A minibinder against a RAMA domain-containing protein, one mutation at a time

The target is a RAMA domain-containing protein from Sphingomonadales.

Target sequence: MQIDIDFEVFKELTARREHEAHTYNDVLRELLGMDSSIDRLEGIGREDGLVSGGRKSFVLRDGELPDGTKLRAIYKGTGYRATIQDGRWVDSEGREHRSPSAAASAISHTNVNGLRFWHAKRPNDHDFTRLDILLARRP
Starting binder sequence: GRKYKIGQKILAKPDPYSEPSTEYVLAYVENSKGKLLAVVSDEKNPKFDPEDANYSLYDEEEGYFDALADDADRLYAEGYKKYQAYLAQ

The two are predicted to dock like this:
Amino acid sequence: MQIDIDFEVFKELTARREHEAHTYNDVLRELLGMDSSIDRLEGIGREDGLVSGGRKSFVLRDGELPDGTKLRAIYKGTGYRATIQDGRWVDSEGREHRSPSAAASAISHTNVNGLRFWHAKRPNDHDFTRLDILLARRP
Amino acid sequence: GRKYKIGQKILAKPDPYSEPSTEYVLAYVENSKGKLLAVVSDEKNPKFDPEDANYSLYDEEEGYFDALADDADRLYAEGYKKYQAYLAQ
């Protein structure tokens, strides 16, 4: 989806970005008074749109990862990627996994500590962080 | 306590959703809260690499890996050192 804005609008939006992970959409939502977790679809007859709108977090024993979280790992010199899509852990081949360790085992063919194997970057994070460290922090 | 002998093969799984697989018990360590954990690996003589996830901390009481041990990197290193000392006996 695209909108046309003039240079002065673009410049002002850019100036309000606090860091490179703070998107233009984030800035627009803030300016419009939209709380990204609460204030959405006030279109009354669409209450289930939140679920289909990709808002679910991936729930795991040790915490949760928001929709849109990016994941990466390096195993024996090869890079692997995954994302959280509407509460599901989806790898680069489109396969779903029920836990970080299950996702890691699909790569390594053995059981490993998935929270140590994967690094994650949540939508508002600046950098990728090893998942055990990320989840041990209480955001 | 300590259910397993050093070097013993066990069946363990990382979490309730994973398939169990064989692991070798390399050492017992205590985290900063005094909880006893078993350092395990799928290899009998794994190389220690702090960047590699080939070690895990097994919680015998829960029956799964303790994936969020605050001091996990220290415990992995301690477990490796203990295991190397055990092998040298």
């Amino acid at each position: 989806m695209q909108i046309d804005i003039d240079f002065e609008v673009f410049k002002e939006l850019t100036a309000r970005r606090e860091h490179e992970a703070h998107t233009y959409n984030d800035v627009l939502r803030e300016l419009l008074g939209m709380d990204s977790s609460i204030d959405r679809l006030e279109g009354i007859g669409r209450e289930d749109g939140l679920v289909s709108g990709g808002r679910k977090s991936f729930v795991l024993r040790d915490g949760e990862l928001p929709d849109g979280t990016k994941l990466r790992a390096i195993y024996k010199g090869t890079g692997y990627r995954a994302t959280i899509q509407d509460g599901r852990w989806v790898d680069s081949e489109g396969r779903e996994h029920r836990s970080p360790s299950a996702a890691a085992s699909a790569i390594s063919h053995t059981n490993v500590n998935g929270l140590r194997f994967w690094h994650a970057k949540r939508p508002n994070d600046h950098d990728f962080t090893r998942l055990d460290i990320l989840l041990a922090r209480r955001p | 306590g300590r259910k397993y002998k050093i070097g013993q093969k066990i069946l363990a799984k990382p979490d309730p959703y994973s398939e169990p697989s064989t692991e070798y018990v390399l050492a017992y360590v205590e985290n900063s809260k005094g909880k006893l954990l078993a350092v395990v690996s799928d290899e009998k003589n794994p190389k220690f690499d702090p960047e590699d996830a080939n070690y895990s901390l097994y919680d015998e009481e829960e029956g799964y890996f303790d994936a969020l041990a605050d001091d996990a990197d220290r415990l992995y290193a301690e477990g490796y050192k203990k295991y190397q000392a055990y092998l040298a006996q």

Every structure here is a computed model, and each judgement of binding is read from those models and the scores of their interfaces, not from an experiment.

1. The first candidate carries E23K, in strand 2 of the binder, and A67V, in a loop. If both mutations are made, binding to the target is predicted to be poorer. In the reference, the binder's Ala67 packs against the target's Leu115, while Glu23 makes only marginal contact with the target's Asn111. In the candidate, neither new side chain is placed reliably enough to read its contacts. One mutation reverses a charge and the other adds bulk, and this candidate cannot say which matters. The starting design remains the reference.

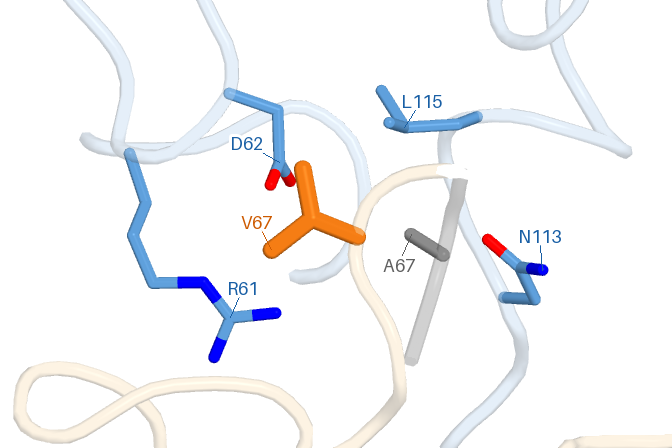
A67V laid onto the earlier design's pose, with the old side chain in gray, the new one in orange and the target's Arg61, Asp62, Asn113 and Leu115 in blue. Throughout, dashed lines are the polar contacts of just the one model drawn; a bond that most other predictions lack is treated as absent in the text.

2. The next candidate carries F65T, in strand 5. In the presence of F65T, predicted binding to the target appears diminished. Phe65 packs on the target's Val112, and its backbone hydrogen-bonds to the target's Arg61. The model does not settle what Thr65 touches. A likely reason for the drop is that threonine is smaller and lacks the aromatic ring, so it offers Val112 less nonpolar surface. The mutation is not kept.

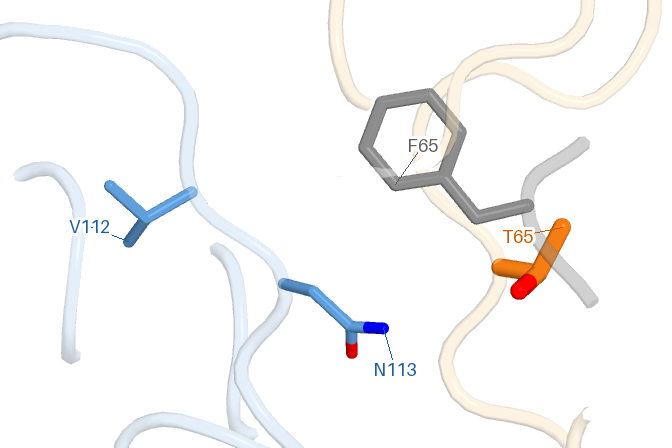
F65T, with the target's Val112 and Asn113.

3. Here the mutation is A72S, in helix 1. The binder with A72S is predicted to outbind the reference. Ala72 has no steady contact with the target, whereas Ser72 comes just within reach of the target's Arg116, Arg130 and Asp132. Elsewhere, the binder's Tyr17 now also packs on the target's Ser99. The gain may come from placing a small polar group among charged target residues, though the new contacts are slight. A72S is carried forward.

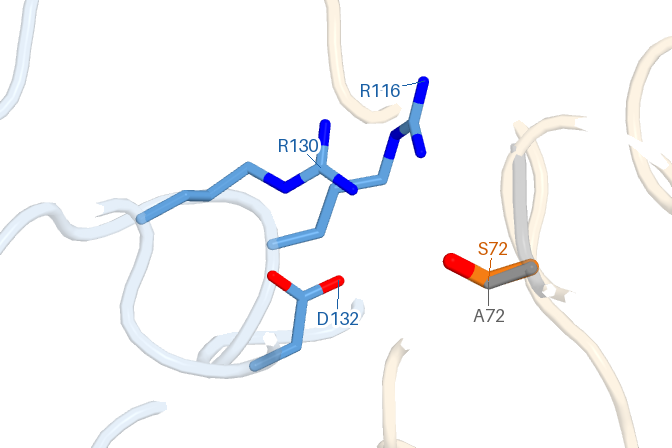
A72S, with the target's Arg116, Arg130 and Asp132.

4. This candidate adds A53P, in a loop. For the A53P variant, the interface with the target is predicted to bind worse. Ala53 packs on the target's Phe117, but the contacts of Pro53 cannot be read with any certainty. Proline restricts the backbone, which may not suit this loop in its present sequence; the contacts themselves do not show it. Ala53 stays in the reference.

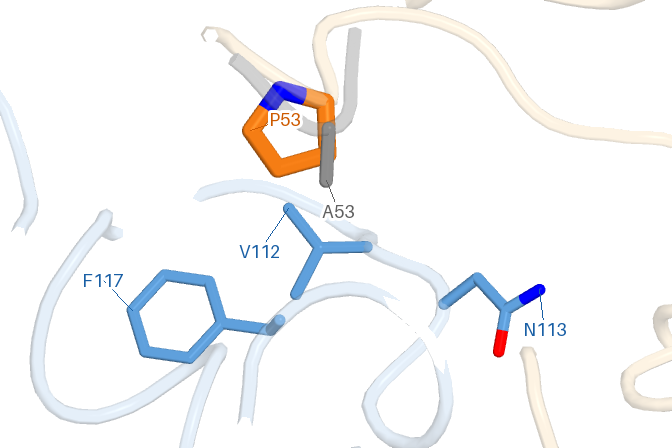
A53P, with the target's Val112, Asn113 and Phe117.

5. P50Y changes the same loop region, three residues earlier. With P50Y, this binder is predicted to grip the target much worse. Pro50 touches the target's Arg116 only lightly, and the position of Tyr50 is left unresolved. So little contact is at stake that the contacts do not explain so large a loss. Pro50 is retained.

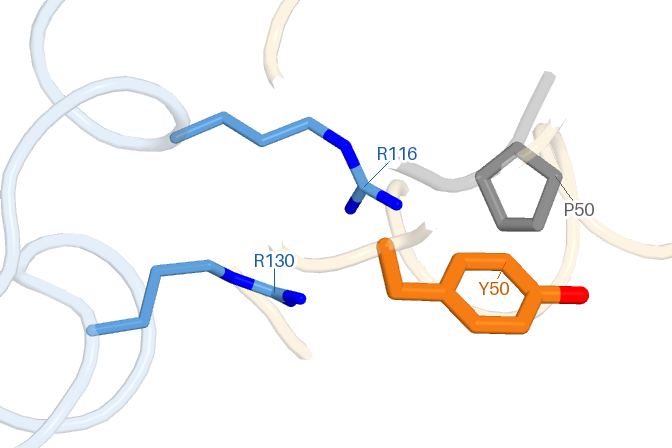
P50Y, with the target's Arg116 and Arg130.

6. The mutation now is L68R, in a loop. Should the binder carry L68R, its predicted affinity for the target will fall sharply. Leu68 packs on the target's Asp62 and Leu135, and no dependable contacts are modelled for Arg68. The probable cost is a charged side chain where a nonpolar one had been resting on Leu135; having Asp62 nearby does not appear to make up for it. The reference is unchanged.

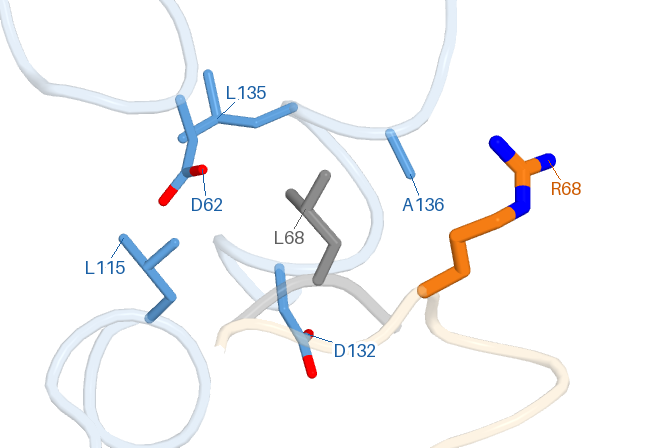
L68R laid onto the earlier design's pose, with the target's Asp62, Leu115, Asp132, Leu135 and Ala136.

7. Y76L swaps an aromatic residue in helix 1 for an aliphatic one. If Y76L is made, binding to the target is predicted to be better. Tyr76 packs on the target's Arg116 in the reference, and Leu76 packs on the same residue. This suggests that a nonpolar surface against Arg116 is enough here, and that neither the ring nor the hydroxyl is needed. The contact is the same in kind, so it does not fully account for the gain. Y76L joins the reference.

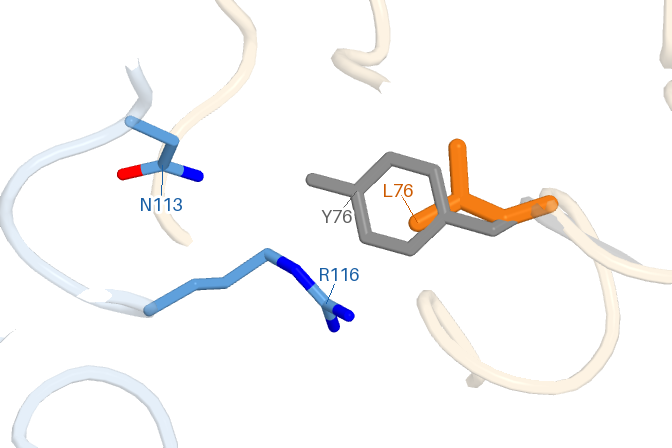
Y76L, with the target's Asn113 and Arg116.

8. This candidate combines P50R and A53P, both in the loop already probed. In the presence of the pair, predicted binding to the target appears enhanced. Arg50 makes no steady contact with the target. Pro53 packs on the target's Val112 and Phe117, where Ala53 had packed on Val112 alone. The binder's Asp66 gains a salt bridge with the target's Arg61, while Leu68 loses its packing on Leu115. Broader nonpolar contact at position 53 may help, but A53P alone was predicted to be worse in an earlier background, and P50R was never tried by itself. Both mutations are carried forward together.

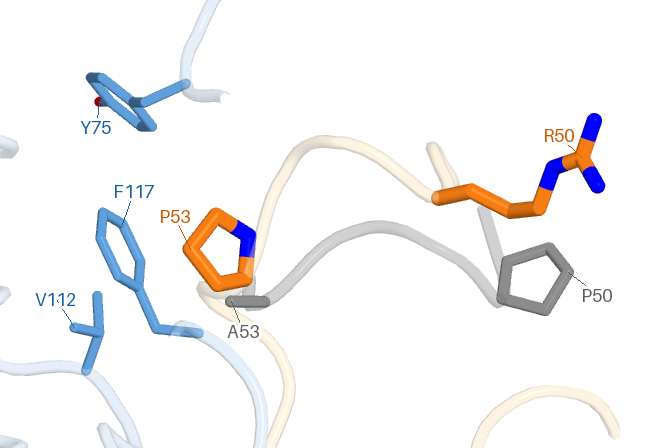
A53P and P50R, with the target's Tyr75, Val112 and Phe117.

9. E19S replaces an acidic loop residue with a small polar one. The binder with E19S is predicted to match the reference. In both, the backbone of residue 19 hydrogen-bonds to the target's Asn111, which probably explains why the side chain matters little. The binder's Leu68 also regains its packing on the target's Leu115, without a clear benefit. Glu19 stays.

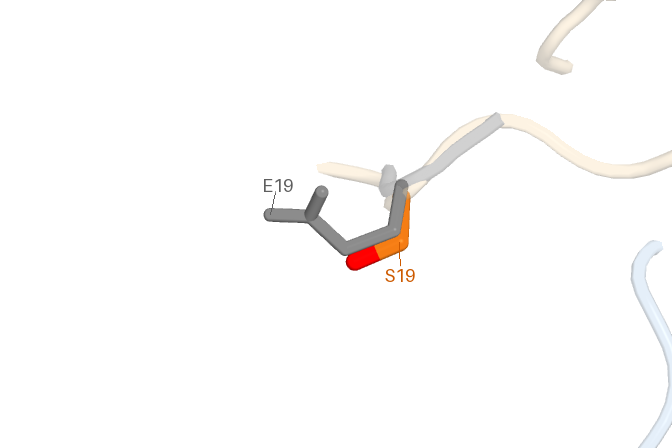
E19S, with no target residue close enough to be drawn.

10. E23Q, in strand 2, removes a charge while nearly preserving the side chain's size. For the E23Q variant, the interface with the target is predicted to bind far worse. Glu23 and Gln23 alike make only a marginal contact with the target's Asn111, but the binder as a whole settles in a different pose. The lost negative charge may be involved, yet the local contact does not explain the result. Glu23 is kept.

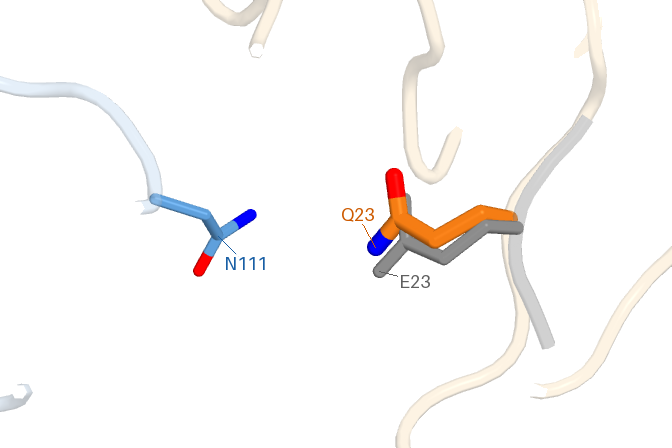
E23Q, the old binder laid onto the new pose, with the target's Asn111.

11. I6V trims a loop residue by one carbon. With I6V, this binder is predicted to grip the target about the same. Neither Ile6 nor Val6 has a steady contact with the target. Further away, the binder's Leu68 gains packing on the target's Leu115 but loses Ala136, and Asp66 no longer packs on Leu115. A small change within one nonpolar class, away from the interface, would be expected to do little. Ile6 remains.

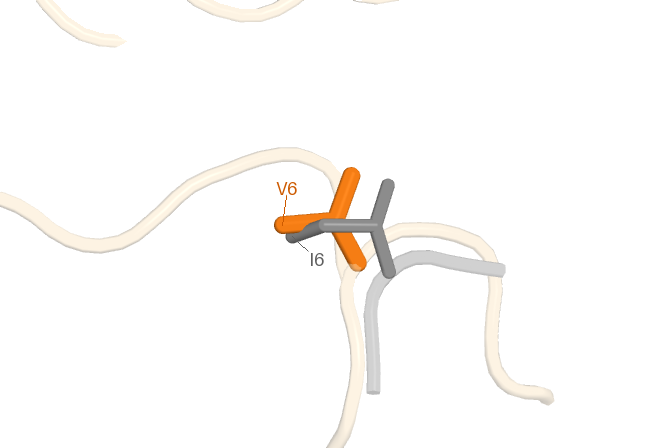
I6V, with no target residue close enough to be drawn.

12. Two acidic residues change together: E19R in a loop and D73V in helix 1. Should the binder carry both, its predicted affinity for the target will fall sharply. Asp73 forms salt bridges with the target's Arg116 and Arg130, and Glu19 has its backbone hydrogen bond to Asn111. Neither replacement has contacts that can be trusted. Valine cannot pair with the two arginines, a plausible source of the loss, but E19R may contribute too. Neither mutation is adopted.

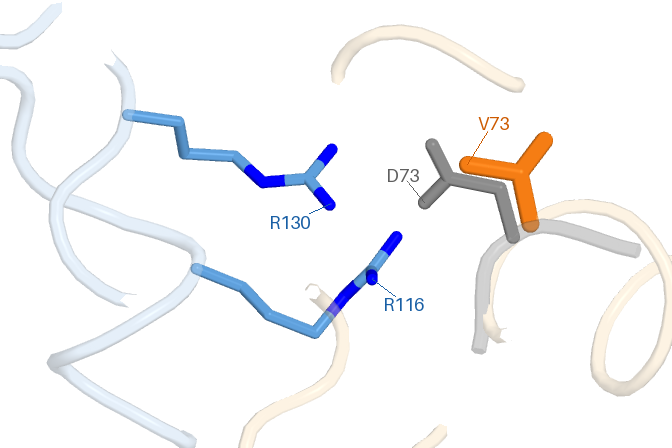
D73V laid onto the earlier design's pose, with the target's Arg116 and Arg130.

13. S18G strips the side chain from a loop residue. If S18G is made, binding to the target is predicted to be much poorer. Ser18 only grazes the target's Ser101 and Asn111, and no contact can be assigned to Gly18. Glycine makes a backbone more flexible, so the loop may hold its shape less well. Ser18 is retained.

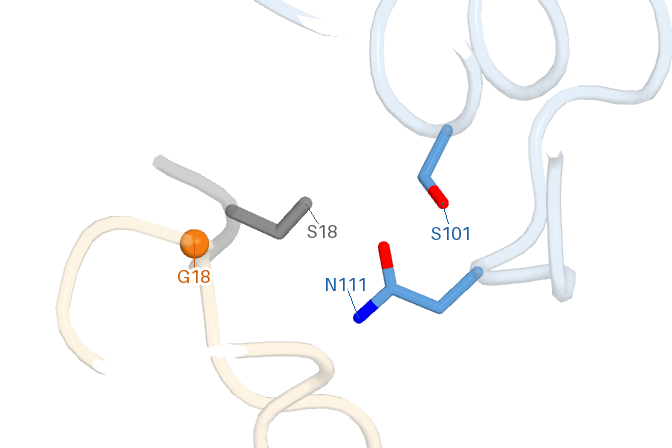
S18G laid onto the earlier design's pose, with the target's Ser101 and Asn111.

14. S18K returns to that position, accompanied by E51D in another loop. In the presence of the two mutations, predicted binding to the target appears strongly diminished. Ser18 has its light contacts with the target's Ser101 and Asn111, while Glu51 has no steady contact to lose. The new side chains cannot be placed with assurance. The long, charged lysine is a possible cause, but the contacts do not separate it from E51D. The reference stands.

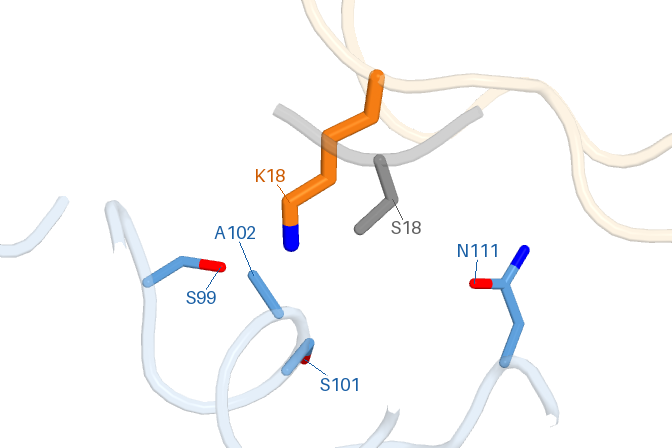
S18K laid onto the earlier design's pose, with the target's Ser99, Ser101, Ala102 and Asn111.

15. S18N is now paired with P53L. The binder with both mutations is predicted to match the reference. The side chain of Asn18 hydrogen-bonds to the backbone of the target's Ser101 and Ala102 and to Ser105 and Asn111, and it packs on Ala102. Leu53 keeps Phe117 but gives up Val112, and the binder's Asp66 loses its packing on Leu115. New polar contacts may be offsetting lost nonpolar ones, though the pair hides each separate effect. Neither is carried forward.

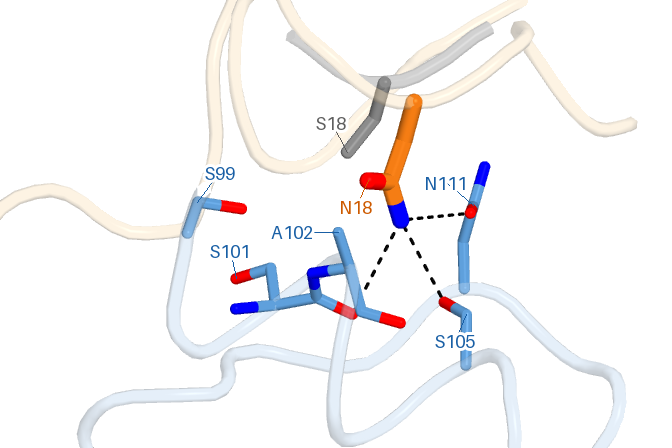
S18N, with the target's Ser99, Ser101, Ala102, Ser105 and Asn111.

16. A12F puts a large aromatic residue in strand 1. For the A12F variant, the interface with the target is predicted to bind far worse. Residue 12 only skims the target's Asn111 before and after. Around it, the binder's Asp42 gains a hydrogen bond to Thr110, but Phe65 loses its packing on Asn111 and its backbone hydrogen bond to Asn113, and Asp66 loses Leu115. The added bulk may disturb these neighbours. Ala12 stays.

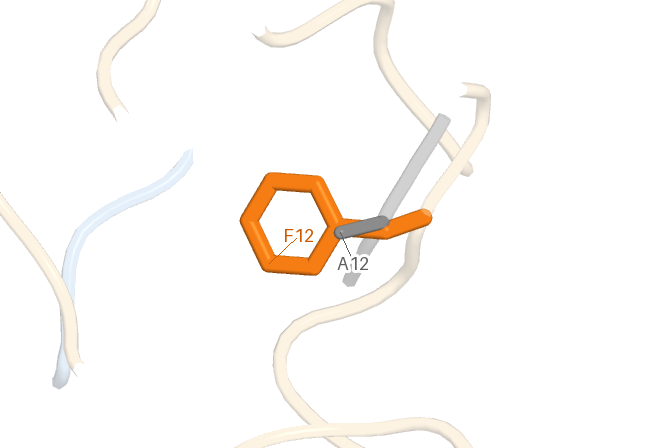
A12F, with no target residue close enough to be drawn.

17. L11K, in strand 1, comes with A67E, in the loop next to Leu68. With both mutations, this binder is predicted to grip the target better. Residue 11 has no steady contact either way. Ala67 barely meets the target's Arg61, but Glu67 forms a salt bridge with it, hydrogen-bonds to Ser101, makes a backbone hydrogen bond to Asn113, and packs on Asn113 and Leu115. Leu68 regains Leu115. In exchange, Phe65 loses its contacts with Asn113, and Asp66 its salt bridge with Arg61. An acid facing Arg61 is the likelier source of the gain, but L11K was not tested apart. Both mutations enter the reference.

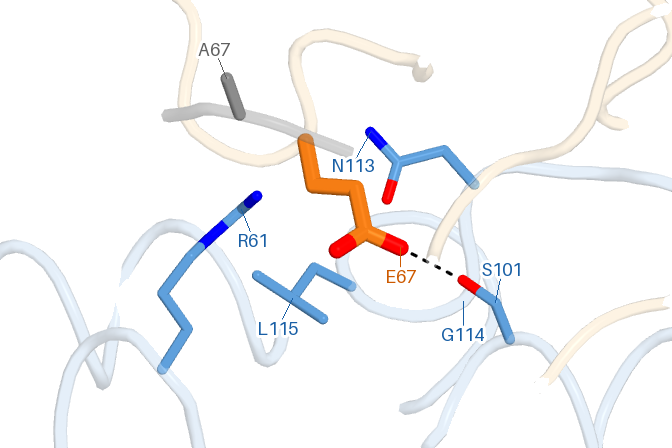
A67E, with the target's Arg61, Ser101, Asn113, Gly114 and Leu115.

18. L68F is tried in the loop beside Glu67. Should the binder carry L68F, its predicted affinity for the target will fall. Leu68 packs on the target's Asp62, Leu115, Asp132 and Leu135, while Phe68 keeps only Asp62 and Leu115. The larger, stiffer ring probably fits this site less well. Leu68 is kept.

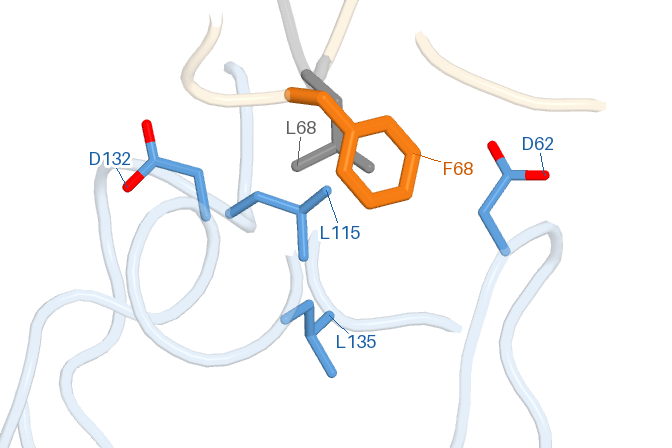
L68F, with the target's Asp62, Leu115, Asp132 and Leu135.

The best design overall is therefore the candidate with L11K and A67E, which also carries P50R, A53P, A72S and Y76L. It is predicted to bind far better than the starting design.

Final binder sequence: GRKYKIGQKIKAKPDPYSEPSTEYVLAYVENSKGKLLAVVSDEKNPKFDREDPNYSLYDEEEGYFDELADDSDRLLAEGYKKYQAYLAQ

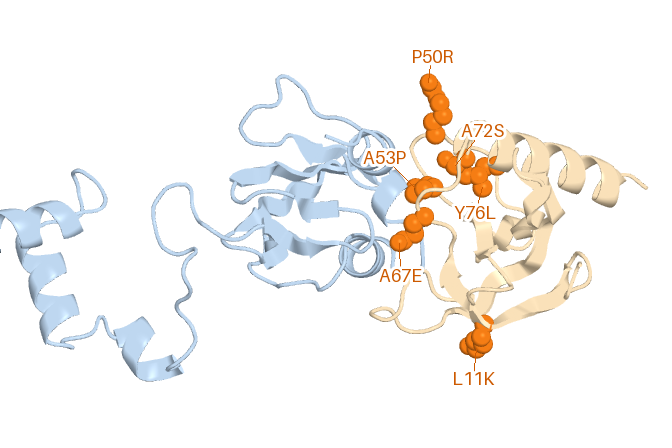
The whole final complex, with the target in pale blue, the binder in pale orange and the side chains that differ from the start as orange spheres.

What this target wants from a binder, as far as the predictions go, is acid for its arginines and well-fitted nonpolar side chains between them. Asp73 pairs with the target's Arg116 and Arg130, and Glu67 with Arg61. The predictions favor keeping both acids, although each was tested only alongside another mutation. Position 68 favors leucine: arginine and phenylalanine were each predicted to be worse there. Position 65 favors phenylalanine over threonine, against Val112. Leucine at position 76 serves well against Arg116, and a small serine suits position 72.

Some positions depend on their surroundings. Proline at 53 appears in the best design with Arg50, but was disfavored alone earlier, so the two are best treated as a pair. At position 18, serine is the safe choice; asparagine looks tolerable, glycine does not, and lysine is doubtful. Side chains with little contact can still matter: the predictions favor leaving Glu23 alone and keeping position 12 small. Asp15, Ser21 and Asp42 hydrogen-bond to the target's Ser99, Asn111 and Thr110 in the final model, but none was varied, so their importance remains untested.